Target, a DUF1876 domain-containing protein: MREWTVRVSIYESGDDTHAQAVLLGDSPQHLKAEGDSHRAPDDPVVPEIGDEVAAGRALRHLAERLLVTADDDIAAVTGEDAHVRRS

Starting antibody Fv: VH: QVQLVQSGAEVKKPGASVKVSCKASGYTFDFDETNWVRQAPGQGLEWMGWIIPGDGTTNYAQKVQGRVTMTADTSTSTAYMDLRSLRSDDTAVYYCARDAFTDDGVSVGGLAVWGQGTTVTVSS VL: DIVMTQTPLSLSVTPGQPASISCKSSQSLRDEFGITLLYWYLQKPGQPPQLLIYEASNRLSGVPDRFSGSGSGTDFTLKISRVEAEDVGIYYCMQARQDPLTFGQGTKVEIK

This is the structural model for those sequences.
Amino acid sequence: MREWTVRVSIYESGDDTHAQAVLLGDSPQHLKAEGDSHRAPDDPVVPEIGDEVAAGRALRHLAERLLVTADDDIAAVTGEDAHVRRS
Amino acid sequence: QVQLVQSGAEVKKPGASVKVSCKASGYTFDFDETNWVRQAPGQGLEWMGWIIPGDGTTNYAQKVQGRVTMTADTSTSTAYMDLRSLRSDDTAVYYCARDAFTDDGVSVGGLAVWGQGTTVTVSS
Amino acid sequence: DIVMTQTPLSLSVTPGQPASISCKSSQSLRDEFGITLLYWYLQKPGQPPQLLIYEASNRLSGVPDRFSGSGSGTDFTLKISRVEAEDVGIYYCMQARQDPLTFGQGTKVEIK
Repeated sequence: MREWTVRVSIYESGDDTHAQAVLLGDSPQHLKAEGDSHRAPDDPVVPEIGDEVAAGRALRHLAERLLVTADDDIAAVTGEDAHVRRS
Repeated sequence: QVQLVQSGAEVKKPGASVKVSCKASGYTFDFDETNWVRQAPGQGLEWMGWIIPGDGTTNYAQKVQGRVTMTADTSTSTAYMDLRSLRSDDTAVYYCARDAFTDDGVSVGGLAVWGQGTTVTVSS
Repeated sequence: DIVMTQTPLSLSVTPGQPASISCKSSQSLRDEFGITLLYWYLQKPGQPPQLLIYEASNRLSGVPDRFSGSGSGTDFTLKISRVEAEDVGIYYCMQARQDPLTFGQGTKVEIK
């Protein structure tokens, strides 16, 4: 079994929420992704929504980056372009 | 949009200490390593260490272990590098540097954003 | 420590001609997630280094497409398809696979 750890950190400032998702590994440089949300004037003032949107975007960007890496690794092994299914 | 602005040039005598500051703009100061890299006149780049400002975790290059202290003040988004017991071969430009994100929200890695540099001259 | 070896250390190029810089690492720079942690910088006179290529082959936004990075494992190349006057400076490779972060010795590129 292999286990990967992702740490999500959330920073709120006014109507803006920023999240960072860090894939923890052995290298000092970790693969990281970020996501932002901004509360529009008409939106409800519910901090959890900003957290959910920002964190969700950060995690989605991280996931998409991993799939790009997988595409590249498959291409290197097969000699053909690859696109791992996103679902 | 991320900028790193460093303190001004310093002239020091051997045996003294110097403290260089690096003020970050933007939102990720606490989360990411602030790295310090120096460059002696006419020489290459030498990594000195990093600090994660949010928790104060550090890692120092062996060559400066015991003479360097890296700190950060998260309330002002400012990192500091304090180098003690200065020698003439510590004469260099000192840079702070950190990671950045691409437009698609994924880290570049490495040292993507650099401060303008702080010249430290150590002379008798 | 990972040793980064650049060749050549100096390069004099006629404007409009290609340039190629080699960087070799003493260990593989590929991490456990399949990412190659190799970076290329240009340091123009009197300026801090500026990042050109990240993760061996990715051009940073705003970097002209005449710059390209390639290679894997331990052998890496930076190519400039047509050198321009603004490309003058010292080029460094750097690894971020492990601490200490280490740089190549630098390659000075000049126009002749």

All structures and binding outcomes here are computational predictions, not measurements.

## Design 1

Q: What do H:Ser107Thr and L:Arg97Leu do? (H: and L: mark the antibody's heavy and light chains, target residues have no prefix, and each chain is numbered sequentially.)

A: They underperform the starting design in silico. In CDR-H3, H:Ser107 hydrogen-bonds to the backbone of Lys32. Threonine loses those bonds, perhaps because its branched side chain shifts the loop. Leucine in CDR-L3 gives up a side-chain hydrogen bond to Ser27.

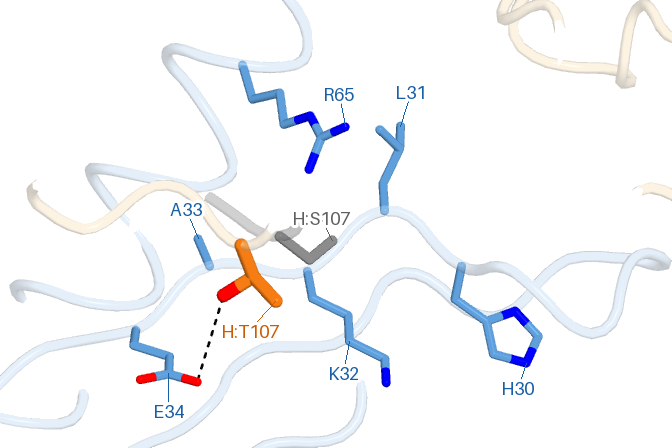
H:Ser107Thr near Lys32 and Arg65, with the old side chain gray, the new one orange and target residues blue. These views use one predicted model apiece and draw its polar contacts as dashes; the text goes by what most predictions agree on, which may be fewer bonds.

## Design 2

Q: How do H:Phe101His and L:Leu37Thr fare?

A: This pair underperforms the incumbent, the best design so far. H:Phe101 lies across Gln20, Lys32, Ala33 and Glu34, whereas the smaller, more polar histidine retains only Glu34. Glancing contacts from L:Leu37 and the H:Asp99 salt bridge to Lys32 also disappear.

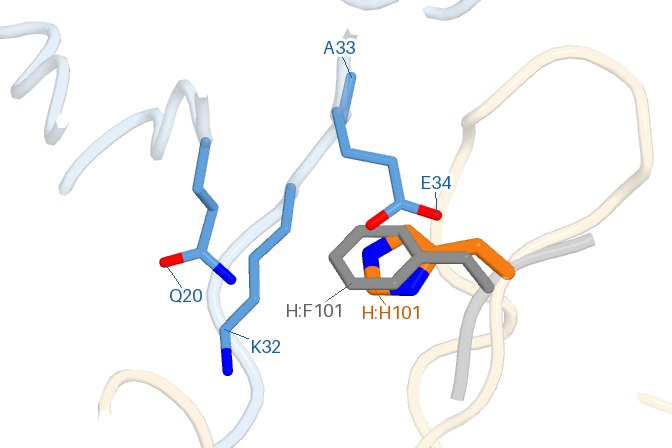
H:Phe101His beside Gln20, Lys32, Ala33 and Glu34.

## Design 3

Q: What about H:Ser107Lys with H:Gly110Ser, both in CDR-H3?

A: The design underperforms badly, and its pose cannot be reliably predicted. A long, positive side chain may fit poorly beside Lys32, though the mutation near Gln29 could also contribute.

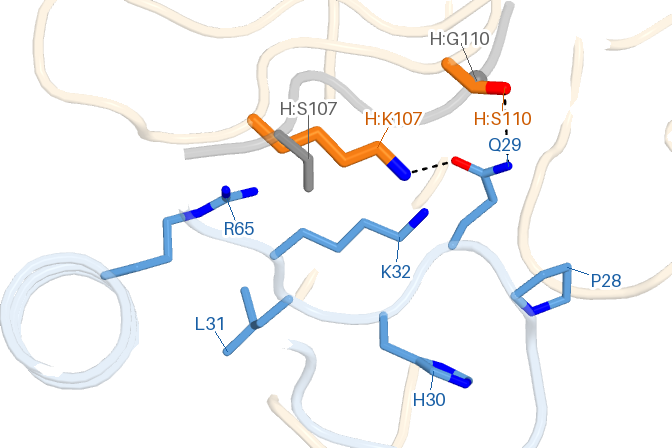
H:Ser107Lys and H:Gly110Ser with Pro28 through Lys32 and Arg65.

## Design 4

Q: What happens with L:Phe33Asp and L:Ala96Val?

A: They fall far below the incumbent, with no dependable model of the complex. L:Phe33 in CDR-L1 normally rests against Trp4, Leu23, Leu24 and Gly25, a largely nonpolar patch unlikely to welcome a carboxylate. Valine also adds bulk where alanine meets Gln29.

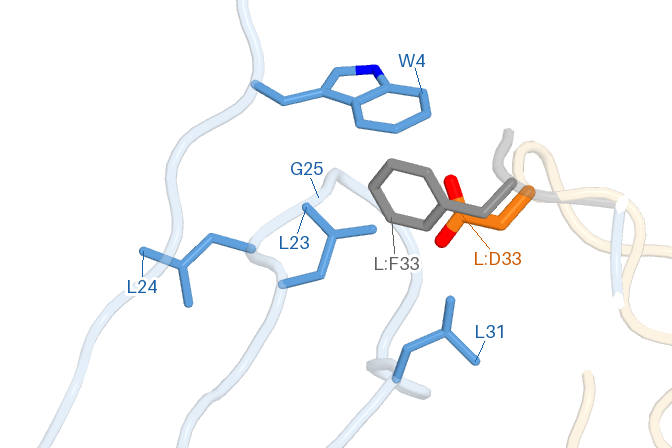
L:Phe33Asp near Trp4, Leu23, Leu24 and Gly25.

## Design 5

Q: How does H:Tyr27Pro plus H:Gly110His compare?

A: It performs about level with the incumbent and is not kept. Proline in CDR-H1 loses the tyrosine's contact with His18, while histidine gains packing and hydrogen bonds at Pro28 and Gln29. The effects may cancel.

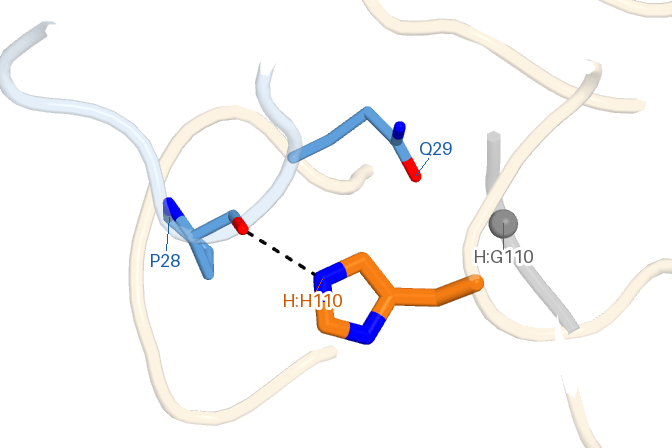
H:Gly110His beside Pro28 and Gln29.

## Design 6

Q: What comes of H:Tyr27Gln and L:Phe33Tyr?

A: In silico, they underperform. L:Tyr33 preserves the ring's packing and adds a hydrogen bond to the Leu24 backbone, while H:Gln27 only grazes Tyr11 and His18. The contacts offer no clear explanation, since design 5 tolerates losing H:Tyr27.

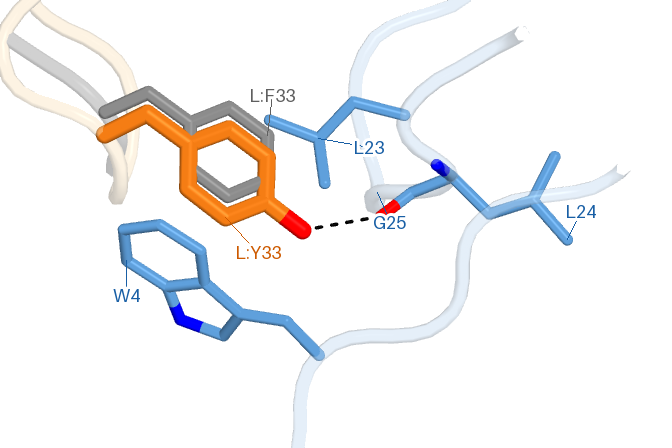
L:Phe33Tyr with Trp4, Leu23, Leu24 and Gly25.

## Design 7

Q: Where do H:Phe31Lys and L:Phe33Ile land?

A: Far behind the incumbent, with the antibody's placement uncertain. Two aromatic rings go at once, one from Ser9 and Gln20, the other from the Trp4 patch. Isoleucine is nonpolar but may not replace a flat ring, and either mutation could be responsible.

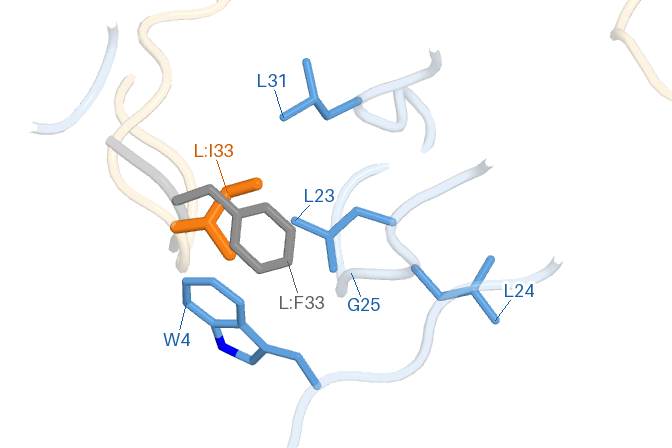
L:Phe33Ile near Trp4, Leu23 and Leu31.

## Design 8

Q: What is the effect of H:Asp104Thr and H:Gly105Tyr in CDR-H3?

A: The design roughly matches the incumbent, which stays. Tyrosine keeps glycine's backbone hydrogen bond with Glu34 and adds packing on Glu34 and His61, without evident benefit. H:Thr104, like the aspartate, merely brushes His61.

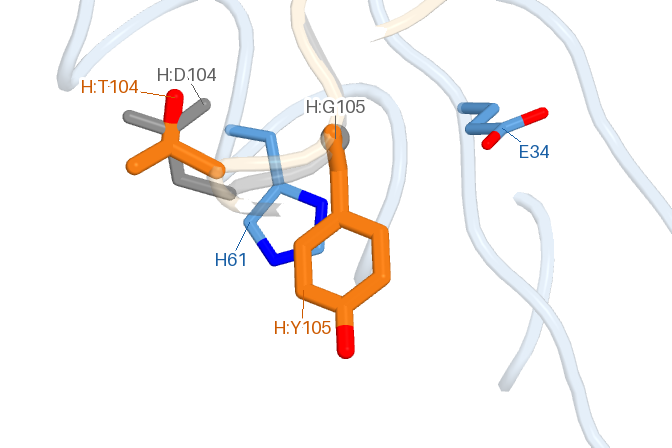
H:Gly105Tyr and H:Asp104Thr beside Glu34 and His61.

## Design 9

Q: How do H:Phe101Glu and L:Phe33Val perform?

A: They underperform by a wide margin and yield no trustworthy pose. Glutamate puts negative charge where a ring lay against Glu34, and valine is probably too small to cover the Trp4 patch.

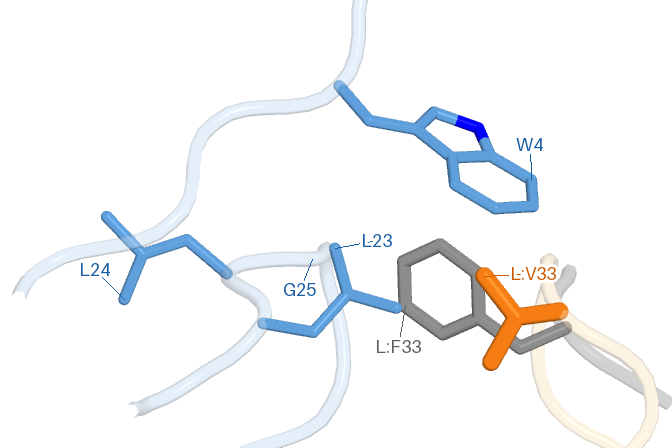
L:Phe33Val near Trp4, Leu23, Leu24 and Gly25.

## Design 10

Q: What if CDR-H3 takes H:Asp99Arg and H:Phe101Trp?

A: The result is far below the incumbent, and its binding mode is unresolved. Arginine replaces a salt-bridge partner of Lys32 with a like charge, so repulsion is plausible. Tryptophan may also crowd that strand.

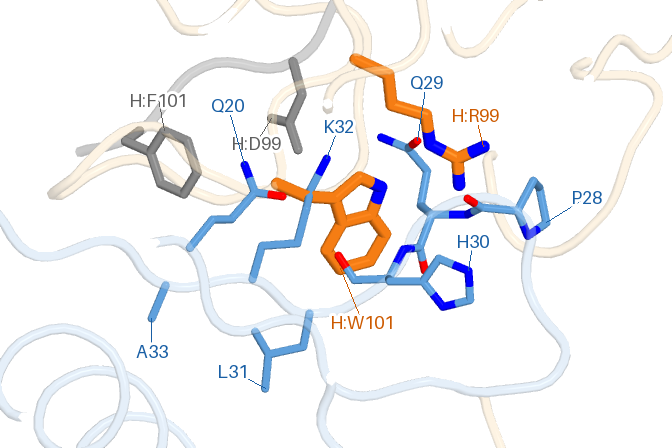
H:Phe101Trp and H:Asp99Arg laid onto the earlier design's pose, near Gln20, Gln29 and Lys32.

## Design 11

Q: What do H:Thr28Ile and H:Asp99Glu do?

A: They outperform the incumbent in silico, and both carry forward. Isoleucine in CDR-H1 keeps the His18 contact and extends nonpolar packing to Tyr11. The longer glutamate retains the Lys32 salt bridge, packs against that lysine and hydrogen-bonds to Gln29. H:Glu33 also gains a salt bridge to Lys32. Neither mutation can be credited alone.

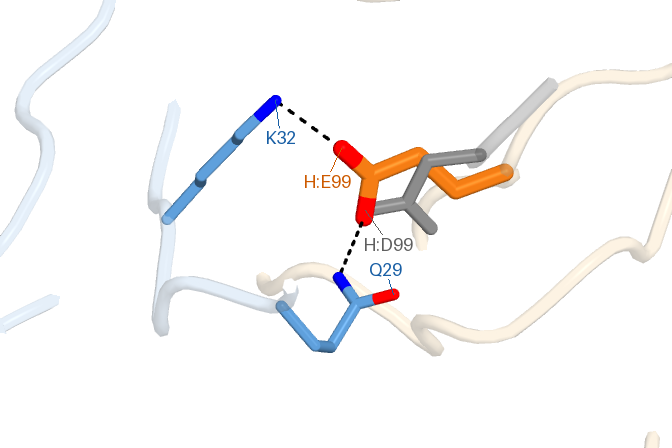
H:Asp99Glu with Gln29 and Lys32.

## Design 12

Q: What about H:Ser107Asn with L:Gly34Thr?

A: This combination outperforms the incumbent and replaces it. Asparagine preserves the hydrogen bonds to the Lys32 backbone, adds one to the His30 backbone and rests against Leu31. Its amide seems well suited to this exposed main chain. In CDR-L1, threonine hydrogen-bonds to and packs against Asp73, a helix residue that glycine scarcely reaches.

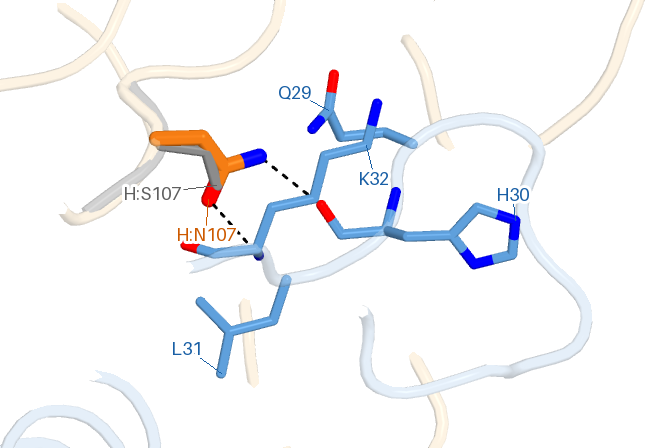
H:Ser107Asn alongside Gln29, His30, Leu31 and Lys32.

## Design 13

Q: How do H:Val106Asp and L:Glu55Ile fare?

A: The pair underperforms. H:Val106 sits against His61 and Arg65, and aspartate there forms a hydrogen bond to His61 and a salt bridge to Arg65. However, isoleucine removes the existing Arg65 salt bridge from CDR-L2. Relocating that charge pair may not repay the cost of partly burying an aspartate.

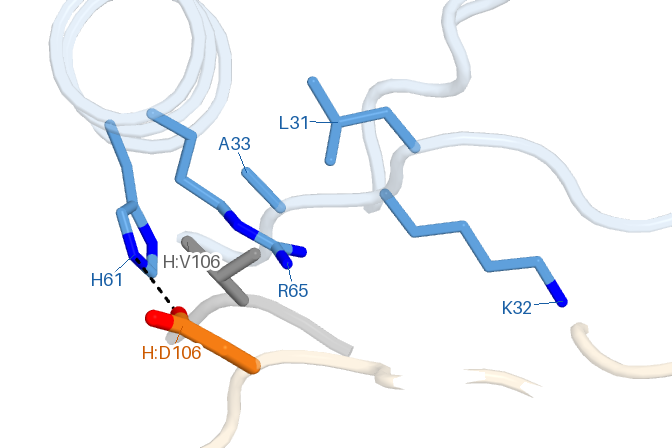
H:Val106Asp near His61, Arg65 and Leu31 through Ala33.

## Design 14

Q: What happens with H:Leu111Met and L:Asp99Leu?

A: The design outperforms the incumbent, so both mutations are kept. Leucine in CDR-L3 contacts Pro28 as aspartate did, but a nonpolar side chain probably suits the proline ring better. H:Trp50 now meets Pro28 too. Neither H:Leu111 nor H:Met111 holds a target contact, so any effect there is likely indirect.

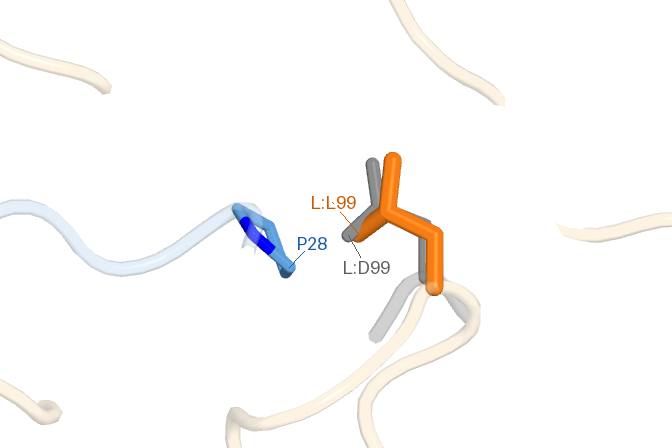
L:Asp99Leu beside Pro28.

## Design 15

Q: What comes of L:Phe33Arg and L:Thr34Gly?

A: They underperform heavily in silico. Arginine finds hydrogen bonds to Leu23, Ser27 and Gln29 but abandons Trp4, Leu24 and Gly25. Glycine forfeits the Asp73 hydrogen bond, and L:Arg97 loses its bonds to Ser27. The new polar contacts apparently cannot compensate.

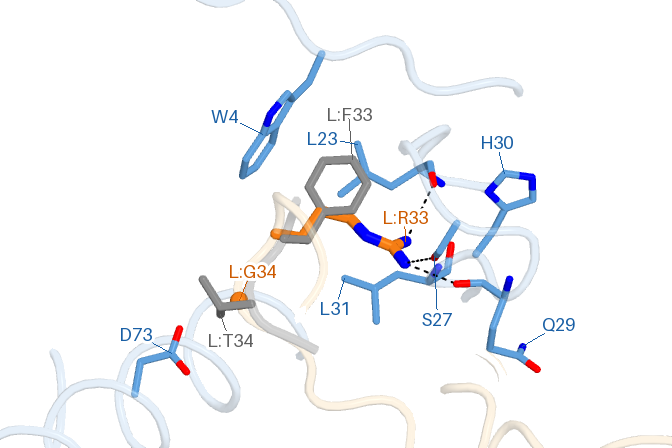
L:Phe33Arg and L:Thr34Gly with Trp4, Leu23, Ser27, Gln29 and Asp73.

## What the predictions favor

Design 14 is the best overall and far outperforms the start in silico. It carries H:Thr28Ile, H:Asp99Glu, H:Ser107Asn, H:Leu111Met, L:Gly34Thr and L:Asp99Leu.

Its sequence: VH: QVQLVQSGAEVKKPGASVKVSCKASGYIFDFDETNWVRQAPGQGLEWMGWIIPGDGTTNYAQKVQGRVTMTADTSTSTAYMDLRSLRSDDTAVYYCAREAFTDDGVNVGGMAVWGQGTTVTVSS VL: DIVMTQTPLSLSVTPGQPASISCKSSQSLRDEFTITLLYWYLQKPGQPPQLLIYEASNRLSGVPDRFSGSGSGTDFTLKISRVEAEDVGIYYCMQARQLPLTFGQGTKVEIK

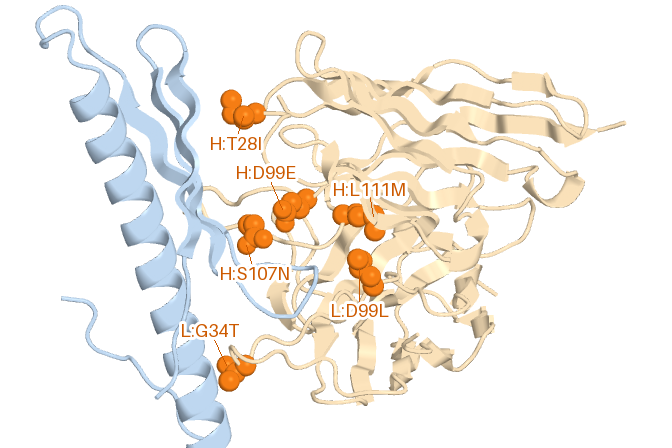
The final complex, with the target pale blue, the antibody pale orange and mutated side chains as orange spheres.

Because the mutations come in pairs, preferences at single positions are inferences. The predictions favor surrounding Lys32 with acidic side chains (H:Asp32, H:Glu33 and H:Glu99), while H:Asn107 and the backbone of H:Gly105 hydrogen-bond to the main chain along its strand.

They favor phenylalanine at L:33 for the Trp4 patch, at H:101 over Lys32 through Glu34, and at H:31 near Ser9 and Gln20. Aliphatic side chains appear to suit H:28 by Tyr11, H:106 by His61 and L:99 by Pro28. Along the helix, L:Glu55 pairs with Arg65 and L:Thr34 hydrogen-bonds to Asp73.

They disfavor designs that replace those phenylalanines, put positive charge at H:99 or H:107, or lose the hydrogen bonds to the Lys32 backbone. Extra contacts alone do not ensure stronger predicted binding, especially when they displace existing packing.